# Nanobody mutations against a Paracoccaceae adenylate kinase

The target was an adenylate kinase from a Paracoccaceae bacterium, possibly a single domain of the protein. The binding site was a mostly helical surface with an adjoining loop, and the binder was a nanobody of 116 residues.

Target sequence: MSPKVPQLFLISGLPRTGKNRAGAILSNHFNGDHFALSDILKKETHKYYGLSEDLSIFHFENNKDIPNEAFDGLTPREAYINYSETIIKPKFGKSHLGELVLKRVMNNKNQRKPSIISGVGFIEEVLPLIKCVGPVHTIHLIITRDDYQQSQLVDSRQNLNLKAEGVAELTIGPADEVDFIARVERFISKHFGTSPLFLDNK

Starting nanobody: QVQLQESGGGLVQAGGSLRLSCVASGRISSSYTLVWFRQAPGKERKFVAAIHRRRDNYAESVKGRFTISRDNAKNTVHLQMNSLKPEDTAVYYCHSFSLRLRERYWGKGTQVTVSS

Predicted starting complex, target first:
Amino acid sequence: MSPKVPQLFLISGLPRTGKNRAGAILSNHFNGDHFALSDILKKETHKYYGLSEDLSIFHFENNKDIPNEAFDGLTPREAYINYSETIIKPKFGKSHLGELVLKRVMNNKNQRKPSIISGVGFIEEVLPLIKCVGPVHTIHLIITRDDYQQSQLVDSRQNLNLKAEGVAELTIGPADEVDFIARVERFISKHFGTSPLFLDNK
Amino acid sequence: QVQLQESGGGLVQAGGSLRLSCVASGRISSSYTLVWFRQAPGKERKFVAAIHRRRDNYAESVKGRFTISRDNAKNTVHLQMNSLKPEDTAVYYCHSFSLRLRERYWGKGTQVTVSS
Repeated sequence: MSPKVPQLFLISGLPRTGKNRAGAILSNHFNGDHFALSDILKKETHKYYGLSEDLSIFHFENNKDIPNEAFDGLTPREAYINYSETIIKPKFGKSHLGELVLKRVMNNKNQRKPSIISGVGFIEEVLPLIKCVGPVHTIHLIITRDDYQQSQLVDSRQNLNLKAEGVAELTIGPADEVDFIARVERFISKHFGTSPLFLDNK
Repeated sequence: QVQLQESGGGLVQAGGSLRLSCVASGRISSSYTLVWFRQAPGKERKFVAAIHRRRDNYAESVKGRFTISRDNAKNTVHLQMNSLKPEDTAVYYCHSFSLRLRERYWGKGTQVTVSS
């Protein structure tokens, strides 16, 4: 009611910082639609390898590093990497995963339901989505834990920065902290307000 | 470590065929993905076809006209190009990607010129 809720939430951060949990908590709070881009990759990879459409995209997650005949002898992890690196990026482009979810994000926008997307690794993946809803309606949350950041200093995905795209950006602690929602709401109130922040008359 | 050598390029009239070959100096294991790319003058390098084990994939612009194949006994990858068009004119590169090493290897390229 009071704050204007962003239409697109993009969540990044190092592994094991609780990005998916953060997405779920935000989705429950703002009545949004939460999903991970990595889930889209898994679905497309399963389709490429001829796996049943009824198979859960999480089917292989407990055996991700065990060779599997469903993937021609690759481990599931290797299959997802191979498809991304040799088919998706070269054939369809670096923005392909974002393009695959454009219709979903547009439908959410039309229903005034926020899209909450976790597992964002590269700017190119999300540029189509930011263009669709507008950077002024987009928030980027960077989830951190100090102990994880020190152990992962060389991971290039921790360097994702969307400020140059005009996107409001908040670095924030994990969603299991009691004040997580309150800090997100304060940031939203400050940058999105109840009045249009992007009209010249204010 | 792995060196790739393309051959079979040349000048051909539109509607014609060419068969490109790519021979590797090191053993290409079944975990390698073999890819053909092409680069037209002034353009970025673009995907043409890929083969990993027994699965193949094609750019839409070449689907039905080009066929990628692999001969592991001869350590060779082929690209059969039929119904060639002037827009197929490019330098064609053989490329391999090692999943285990996360390493990429490139050939020097072979010129294909399709005259109208």

All structures and outcomes were computed from predicted models of the interface, and none was measured. Numbering runs sequentially along each chain and follows no antibody scheme.

In the starting model, the nanobody's CDR2 reached target Tyr48, Tyr49, Asp72, Leu74, Ile87 and Lys91. CDR1 met target Asn82 and Thr86, and CDR3 lay across target Leu74 and the helix from Ile81 to Thr86. Framework residues Phe37 and Phe47 rested on target Pro90.

All mutations were in the nanobody. Each mutant was compared with the parent sequence, meaning the best design up to that point.

## Phe97Lys + Arg100Tyr

In CDR3, Phe97 packed against target Glu85 and Thr86, while Arg100 had no stable partner. Per the model, the pair probably lowered affinity sharply, and it was dropped. No reliable complex was predicted. Replacing an aromatic ring with a flexible, charged chain may have removed useful packing, although the two mutations were not separated.

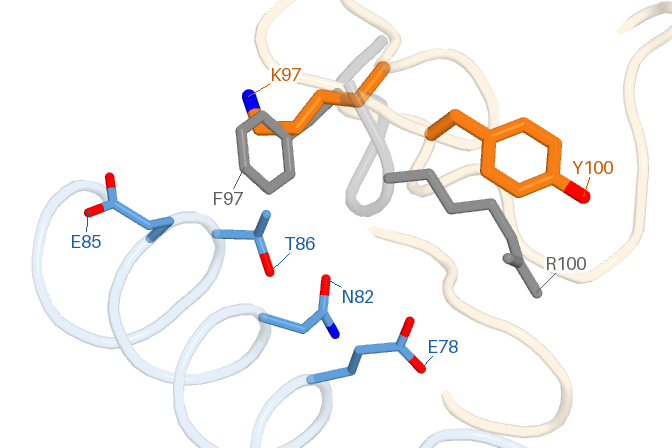
Phe97Lys + Arg100Tyr laid onto the parent pose near target Glu85 and Thr86, with old side chains gray, new ones orange and target residues blue. Here and below, any dashes link polar atoms that lie close in one sampled model; the text follows the consensus of the predictions, so the two can differ.

## Ser30Gly + Leu99Ile

Ser30 in CDR1 made no lasting contact, and Leu99 in CDR3 lay against target Leu74, Ile81 and Asn82. Swapping in both was predicted to give a stronger binder, which became the parent sequence. Gly30 stayed clear of the target, while Ile99 kept Leu74 and Asn82 and traded Ile81 for Glu78. Earlier branching of the side chain may have suited this patch, but glycine could also have helped by changing the loop's shape.

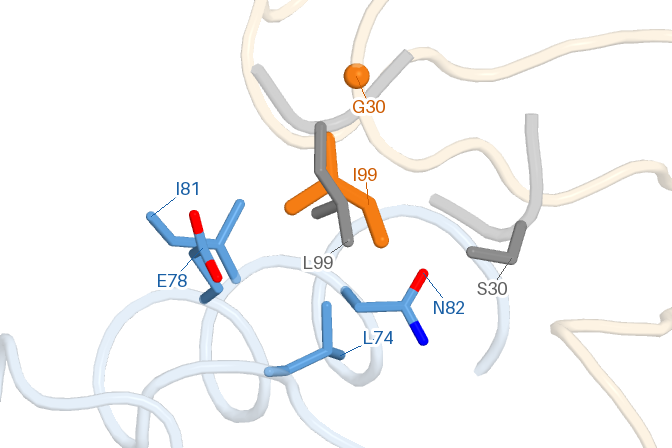
Ser30Gly + Leu99Ile with target Leu74, Glu78, Ile81 and Asn82.

## His52Phe + Arg102Gln + Arg104His

His52 in CDR2 touched target Leu74. In CDR3, Arg102 leaned on target Ile81, and Arg104 formed a salt bridge with target Glu85. For this binder, the combination was predicted to be roughly binding-neutral, so the parent stayed. Phe52 still met Leu74, Gln102 only grazed Ile81, and His104 hydrogen-bonded to Glu85. Nanobody Arg53 lost its packing on target Asp72. The salt bridge at 104 seemed replaceable, unless a gain elsewhere masked its loss.

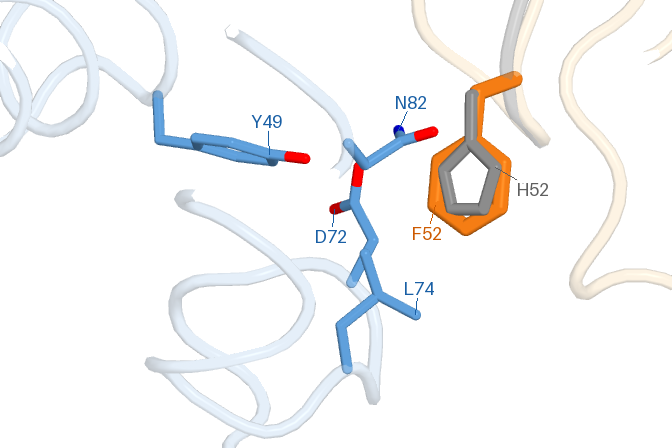
His52Phe with target Tyr49, Asp72, Leu74 and Asn82.

## Thr33Ile + Ile99Lys

Thr33 in CDR1 hydrogen-bonded to target Asn82 and packed on Thr86, while Ile99 covered target Leu74, Glu78 and Asn82. The model indicated that affinity probably fell steeply, and neither mutation was kept. The mutant had no dependable binding pose. Isoleucine lacks threonine's hydroxyl, and lysine brought a charge to a partly hydrophobic patch, so either could have been responsible.

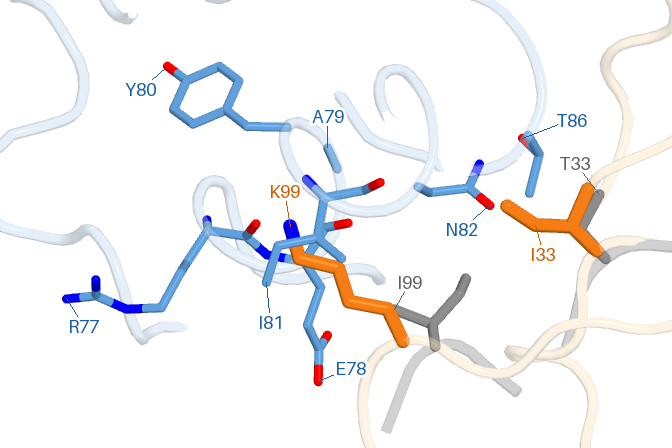
Thr33Ile + Ile99Lys laid onto the parent pose near target Glu78, Asn82 and Thr86.

## Thr33Leu + Asn57Leu + Phe97Tyr

Thr33 hydrogen-bonded to target Asn82, and Asn57 in CDR2 did the same to target Lys91 while touching Ile87. Phe97 sat on target Ile81, Glu85 and Thr86. Introducing all three was expected to leave a much weaker binder, and the mutant was discarded. It could not be placed with confidence. Neither leucine could make a side-chain hydrogen bond, a plausible cost, though the added hydroxyl at 97 may also have mattered.

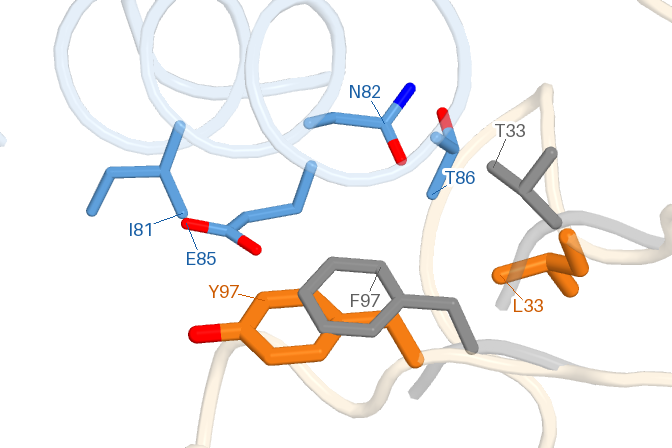
Thr33Leu and Phe97Tyr with target Ile81, Asn82, Glu85 and Thr86.

## Ala50Tyr + Arg55Phe

In CDR2, Ala50 brushed target Thr86 and Ile87. Arg55 lay along target Tyr48 and Tyr49 and formed a salt bridge with Asp72. The pair was predicted to hinder binding severely and was not retained. No convincing complex emerged. Tyrosine may have been too large for the space at 50, and phenylalanine could not replace the arginine's charge.

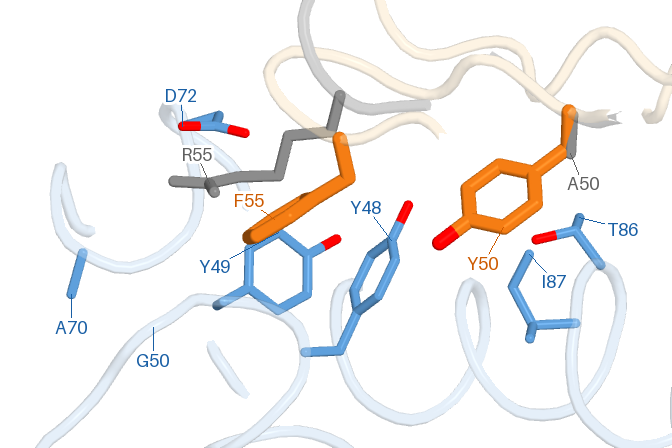
Ala50Tyr + Arg55Phe laid onto the parent pose near target Tyr48, Tyr49, Asp72, Thr86 and Ile87.

## Arg53Met

Arg53 in CDR2 packed on target Asp72 and hydrogen-bonded to its backbone. Per the model, methionine probably left affinity about the same, and the parent was unchanged. Met53 kept the packing without the hydrogen bond, suggesting that a long side chain was sufficient here.

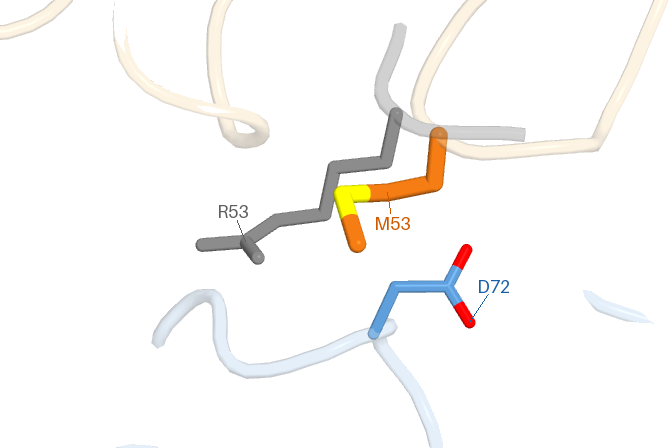
Arg53Met with target Asp72.

## Ser31Asn

Ser31 in CDR1 made only glancing contact with target Leu74. Swapping in asparagine was predicted to produce a stronger binder, and it entered the parent sequence. Asn31 touched Leu74 just as lightly, so the contacts did not explain the gain.

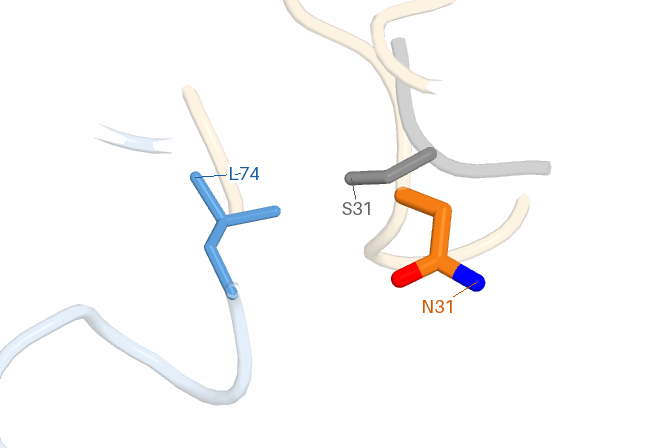
Ser31Asn with target Leu74.

## His52Leu

His52 rested on target Leu74. For this binder, leucine was computed to be about binding-neutral and was not adopted. Leu52 reached target Asn82 as well as Leu74, and nanobody Arg54 gained salt bridges to target Glu69 and Asp72. However, nanobody Ile99 lost contact with Leu74, so gains and losses may have cancelled.

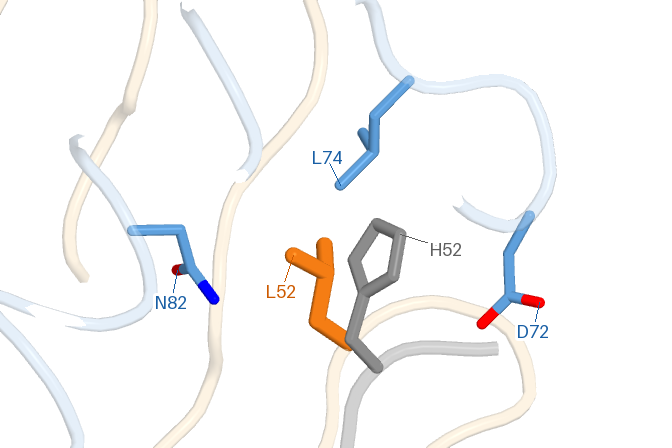
His52Leu with target Asp72, Leu74 and Asn82.

## Ile99Leu + Arg102Glu

Ile99 packed on target Leu74, Glu78 and Asn82, and Arg102 on target Ile81. According to the model, the pair probably reduced affinity greatly, and the parent stood. No trustworthy pose was found. Leu99 had been compatible with the starting complex, which cast more suspicion on the charge reversal at 102.

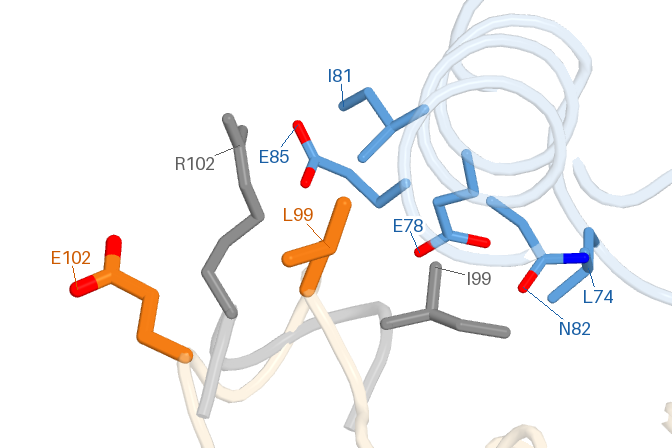
Ile99Leu + Arg102Glu laid onto the parent pose near target Leu74, Glu78, Ile81 and Glu85.

## Tyr58Val + Phe97Tyr

Tyr58 in CDR2 hydrogen-bonded through its backbone to target Lys91, and Phe97 contacted target Ile81, Glu85 and Thr86. Substituting both was expected to leave a weaker binder, so they were set aside. Val58 preserved the backbone bond, but Tyr97 no longer reached Ile81. Nanobody Phe47 also lost target Ile87, and nanobody Asn57 lost a contact with target Tyr48. Either mutation could have loosened the packing.

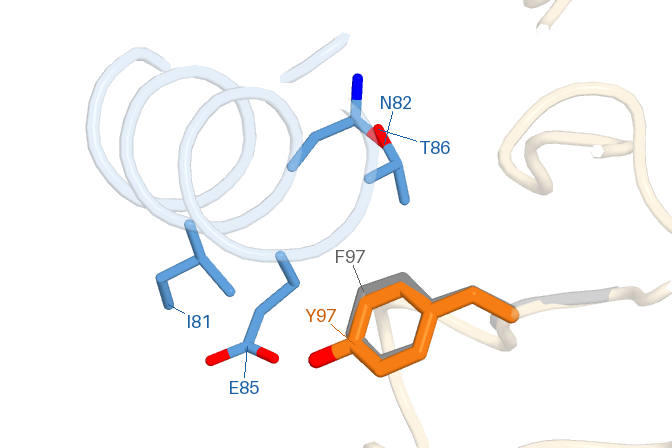
Phe97Tyr with target Ile81, Asn82, Glu85 and Thr86.

## Arg102Glu

Arg102 packed against target Ile81. Glutamate alone was predicted to hinder binding heavily and was rejected. The model gave no reliable complex. Repulsion from acidic target residues on the same helix, such as Glu85, was one possibility, but this result applied only to the surrounding sequence of this parent.

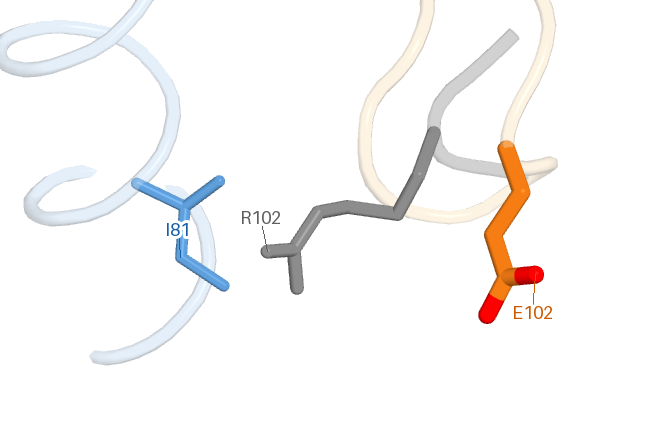
Arg102Glu laid onto the parent pose beside target Ile81.

## Arg55Asn + Asn57Asp + Arg102Glu

Arg55 engaged target Tyr48, Tyr49 and Asp72. Asn57 contacted target Tyr48, Ile87 and Lys91, and Arg102 touched target Ile81. Per the model, the three probably cut affinity drastically, and none was carried forward. The binding pose was uncertain. Because Arg102Glu alone had already caused a large predicted loss, little could be inferred about the CDR2 mutations.

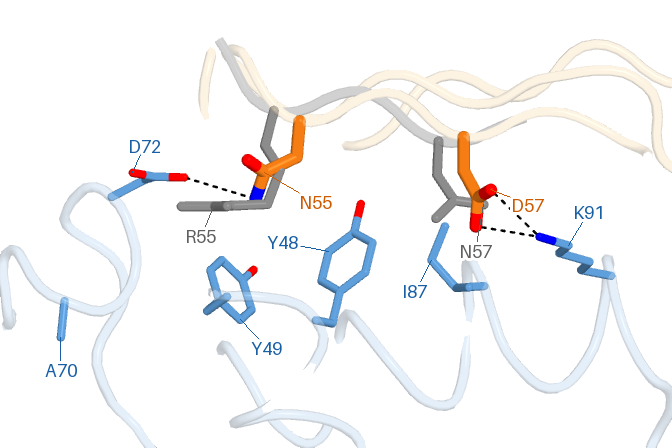
Arg55Asn and Asn57Asp with target Tyr48, Tyr49, Asp72, Ile87 and Lys91.

## Arg54Gly

Arg54 in CDR2 had no persistent target contact in the parent. Swapping in glycine was predicted to leave a far weaker binder, and arginine stayed. No confident pose was obtained, and lost contacts could not account for that. Glycine may have made the loop too flexible, or removed a longer-range attraction to the acidic region around target Asp72.

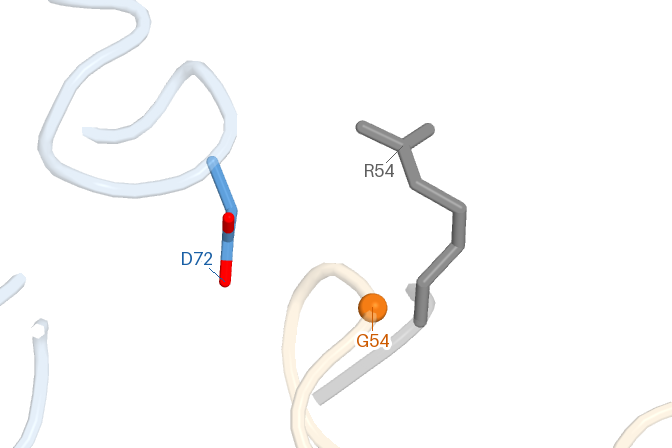
Arg54Gly laid onto the parent pose near target Asp72.

## Arg55Ile + Tyr58Leu

Arg55 packed on target Tyr48 and Tyr49 and paired with Asp72, while the Tyr58 backbone bonded to target Lys91. For this binder, the pair was predicted to hinder binding greatly and was dropped. Ile55 still met both tyrosines and Leu58 kept the backbone bond, but the salt bridge was gone. Nanobody His52 gained target Tyr49, Asn57 shifted its packing from target Tyr48 to Lys91, and Arg102 left target Ile81. Hydrophobic contact at 55 apparently could not replace the charge pair, though Leu58 may have contributed.

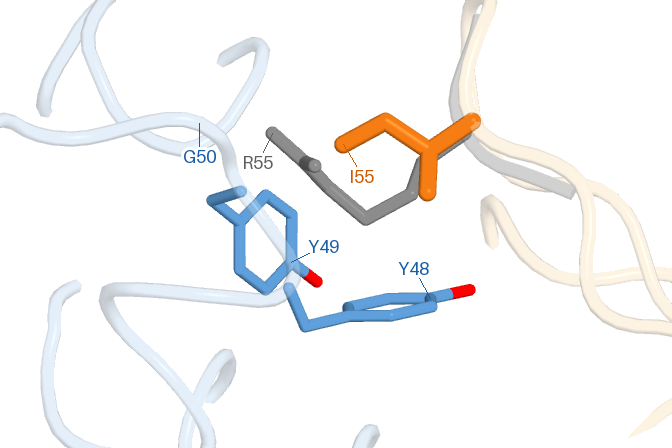
Arg55Ile with target Tyr48, Tyr49 and Gly50, the old binder laid onto the new pose.

## Arg55Leu + Tyr58Val + Arg104Asn

Arg55 and Arg104 formed salt bridges with target Asp72 and Glu85, respectively, and the Tyr58 backbone bonded to target Lys91. The model suggested that affinity probably dropped a long way, so the parent was retained. No credible complex was predicted. Removing two charge pairs at once was a plausible cause, but no single mutation could be blamed.

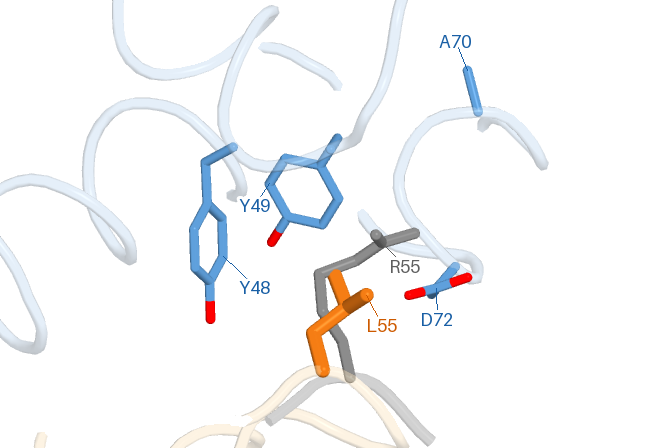
Arg55Leu with target Tyr48, Tyr49, Ala70 and Asp72.

## Asn31Arg

Asn31 only skimmed target Leu74. Putting in arginine was expected to give a weaker binder, and asparagine remained. Arg31 packed more fully on Leu74, while nanobody Asn57 lost target Tyr48. The long side chain may have nudged the nanobody out of its preferred position, outweighing the added local contact.

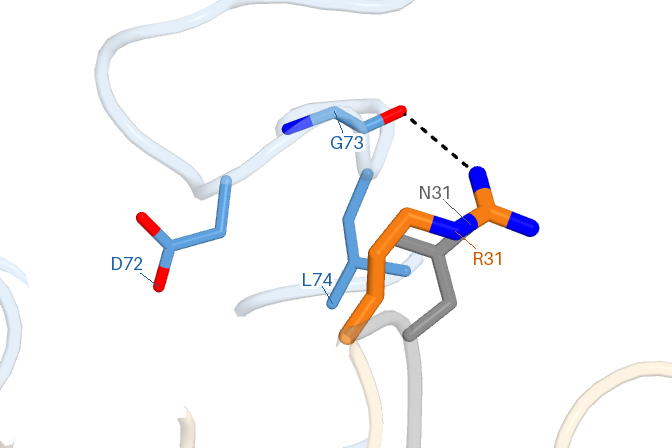
Asn31Arg with target Asp72, Gly73 and Leu74, the old binder laid onto the new pose.

## Asp56Thr + Arg102Glu + Arg104His

Asp56 in CDR2 had no regular target partner. Arg102 lay on target Ile81, and Arg104 formed a salt bridge with target Glu85. For this binder, the combination was predicted to help binding, and all three were kept. Thr56 lightly touched target Tyr48, Glu102 packed on Ile81, and His104 hydrogen-bonded to Glu85.

Since Arg102Glu had fared badly alone, its effect evidently depended on the other mutations. Removing the acid at 56 may have offset the new one, or His104 may have let CDR3 settle differently. The contacts did not distinguish these explanations.

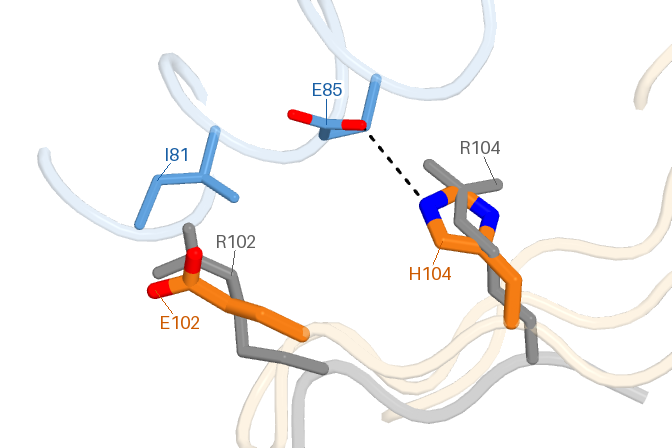
Arg102Glu and Arg104His with target Ile81 and Glu85.

## Final design and target preferences

The best design carried Ser30Gly + Ser31Asn + Asp56Thr + Leu99Ile + Arg102Glu + Arg104His. It had a confidently modelled interface and was predicted to bind far better than the starting nanobody.

Final nanobody: QVQLQESGGGLVQAGGSLRLSCVASGRISGNYTLVWFRQAPGKERKFVAAIHRRRTNYAESVKGRFTISRDNAKNTVHLQMNSLKPEDTAVYYCHSFSIRLEEHYWGKGTQVTVSS

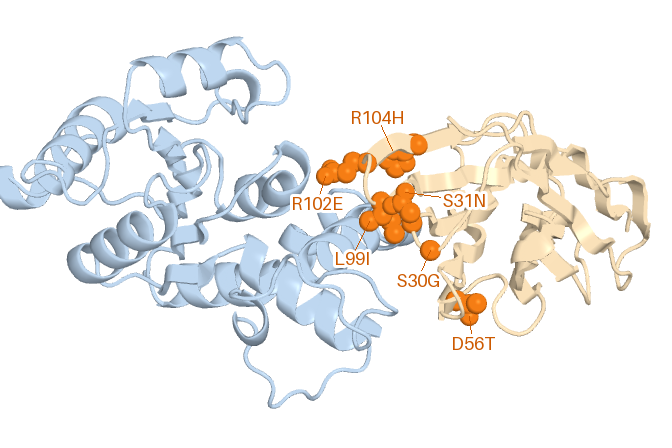
The final complex, with the target pale blue, the nanobody pale orange and side chains that differ from the start as orange spheres.

The predictions favored nonpolar packing along the target helix. Nanobody Phe37 and Phe47 covered target Pro90, Phe97 covered target Ile81, Glu85 and Thr86, and Ile99 covered target Leu74, Glu78 and Asn82. Among the polar contacts, they favored Thr33 bonding to target Asn82, Asn57 bonding to target Lys91, and Arg55 combining tyrosine packing with a salt bridge to target Asp72. Every mutant that altered 33, 55, 57, 58 or 97 fared worse, although each carried more than one mutation.

Nanobody positions 52 and 53 tolerated leucine and methionine, respectively, and a hydrogen bond from His104 could stand in for the salt bridge to target Glu85. Position 31 did best with asparagine. The predictions argued against arginine at 31, glycine at 54, and glutamate at 102 unless it came with Thr56 and His104.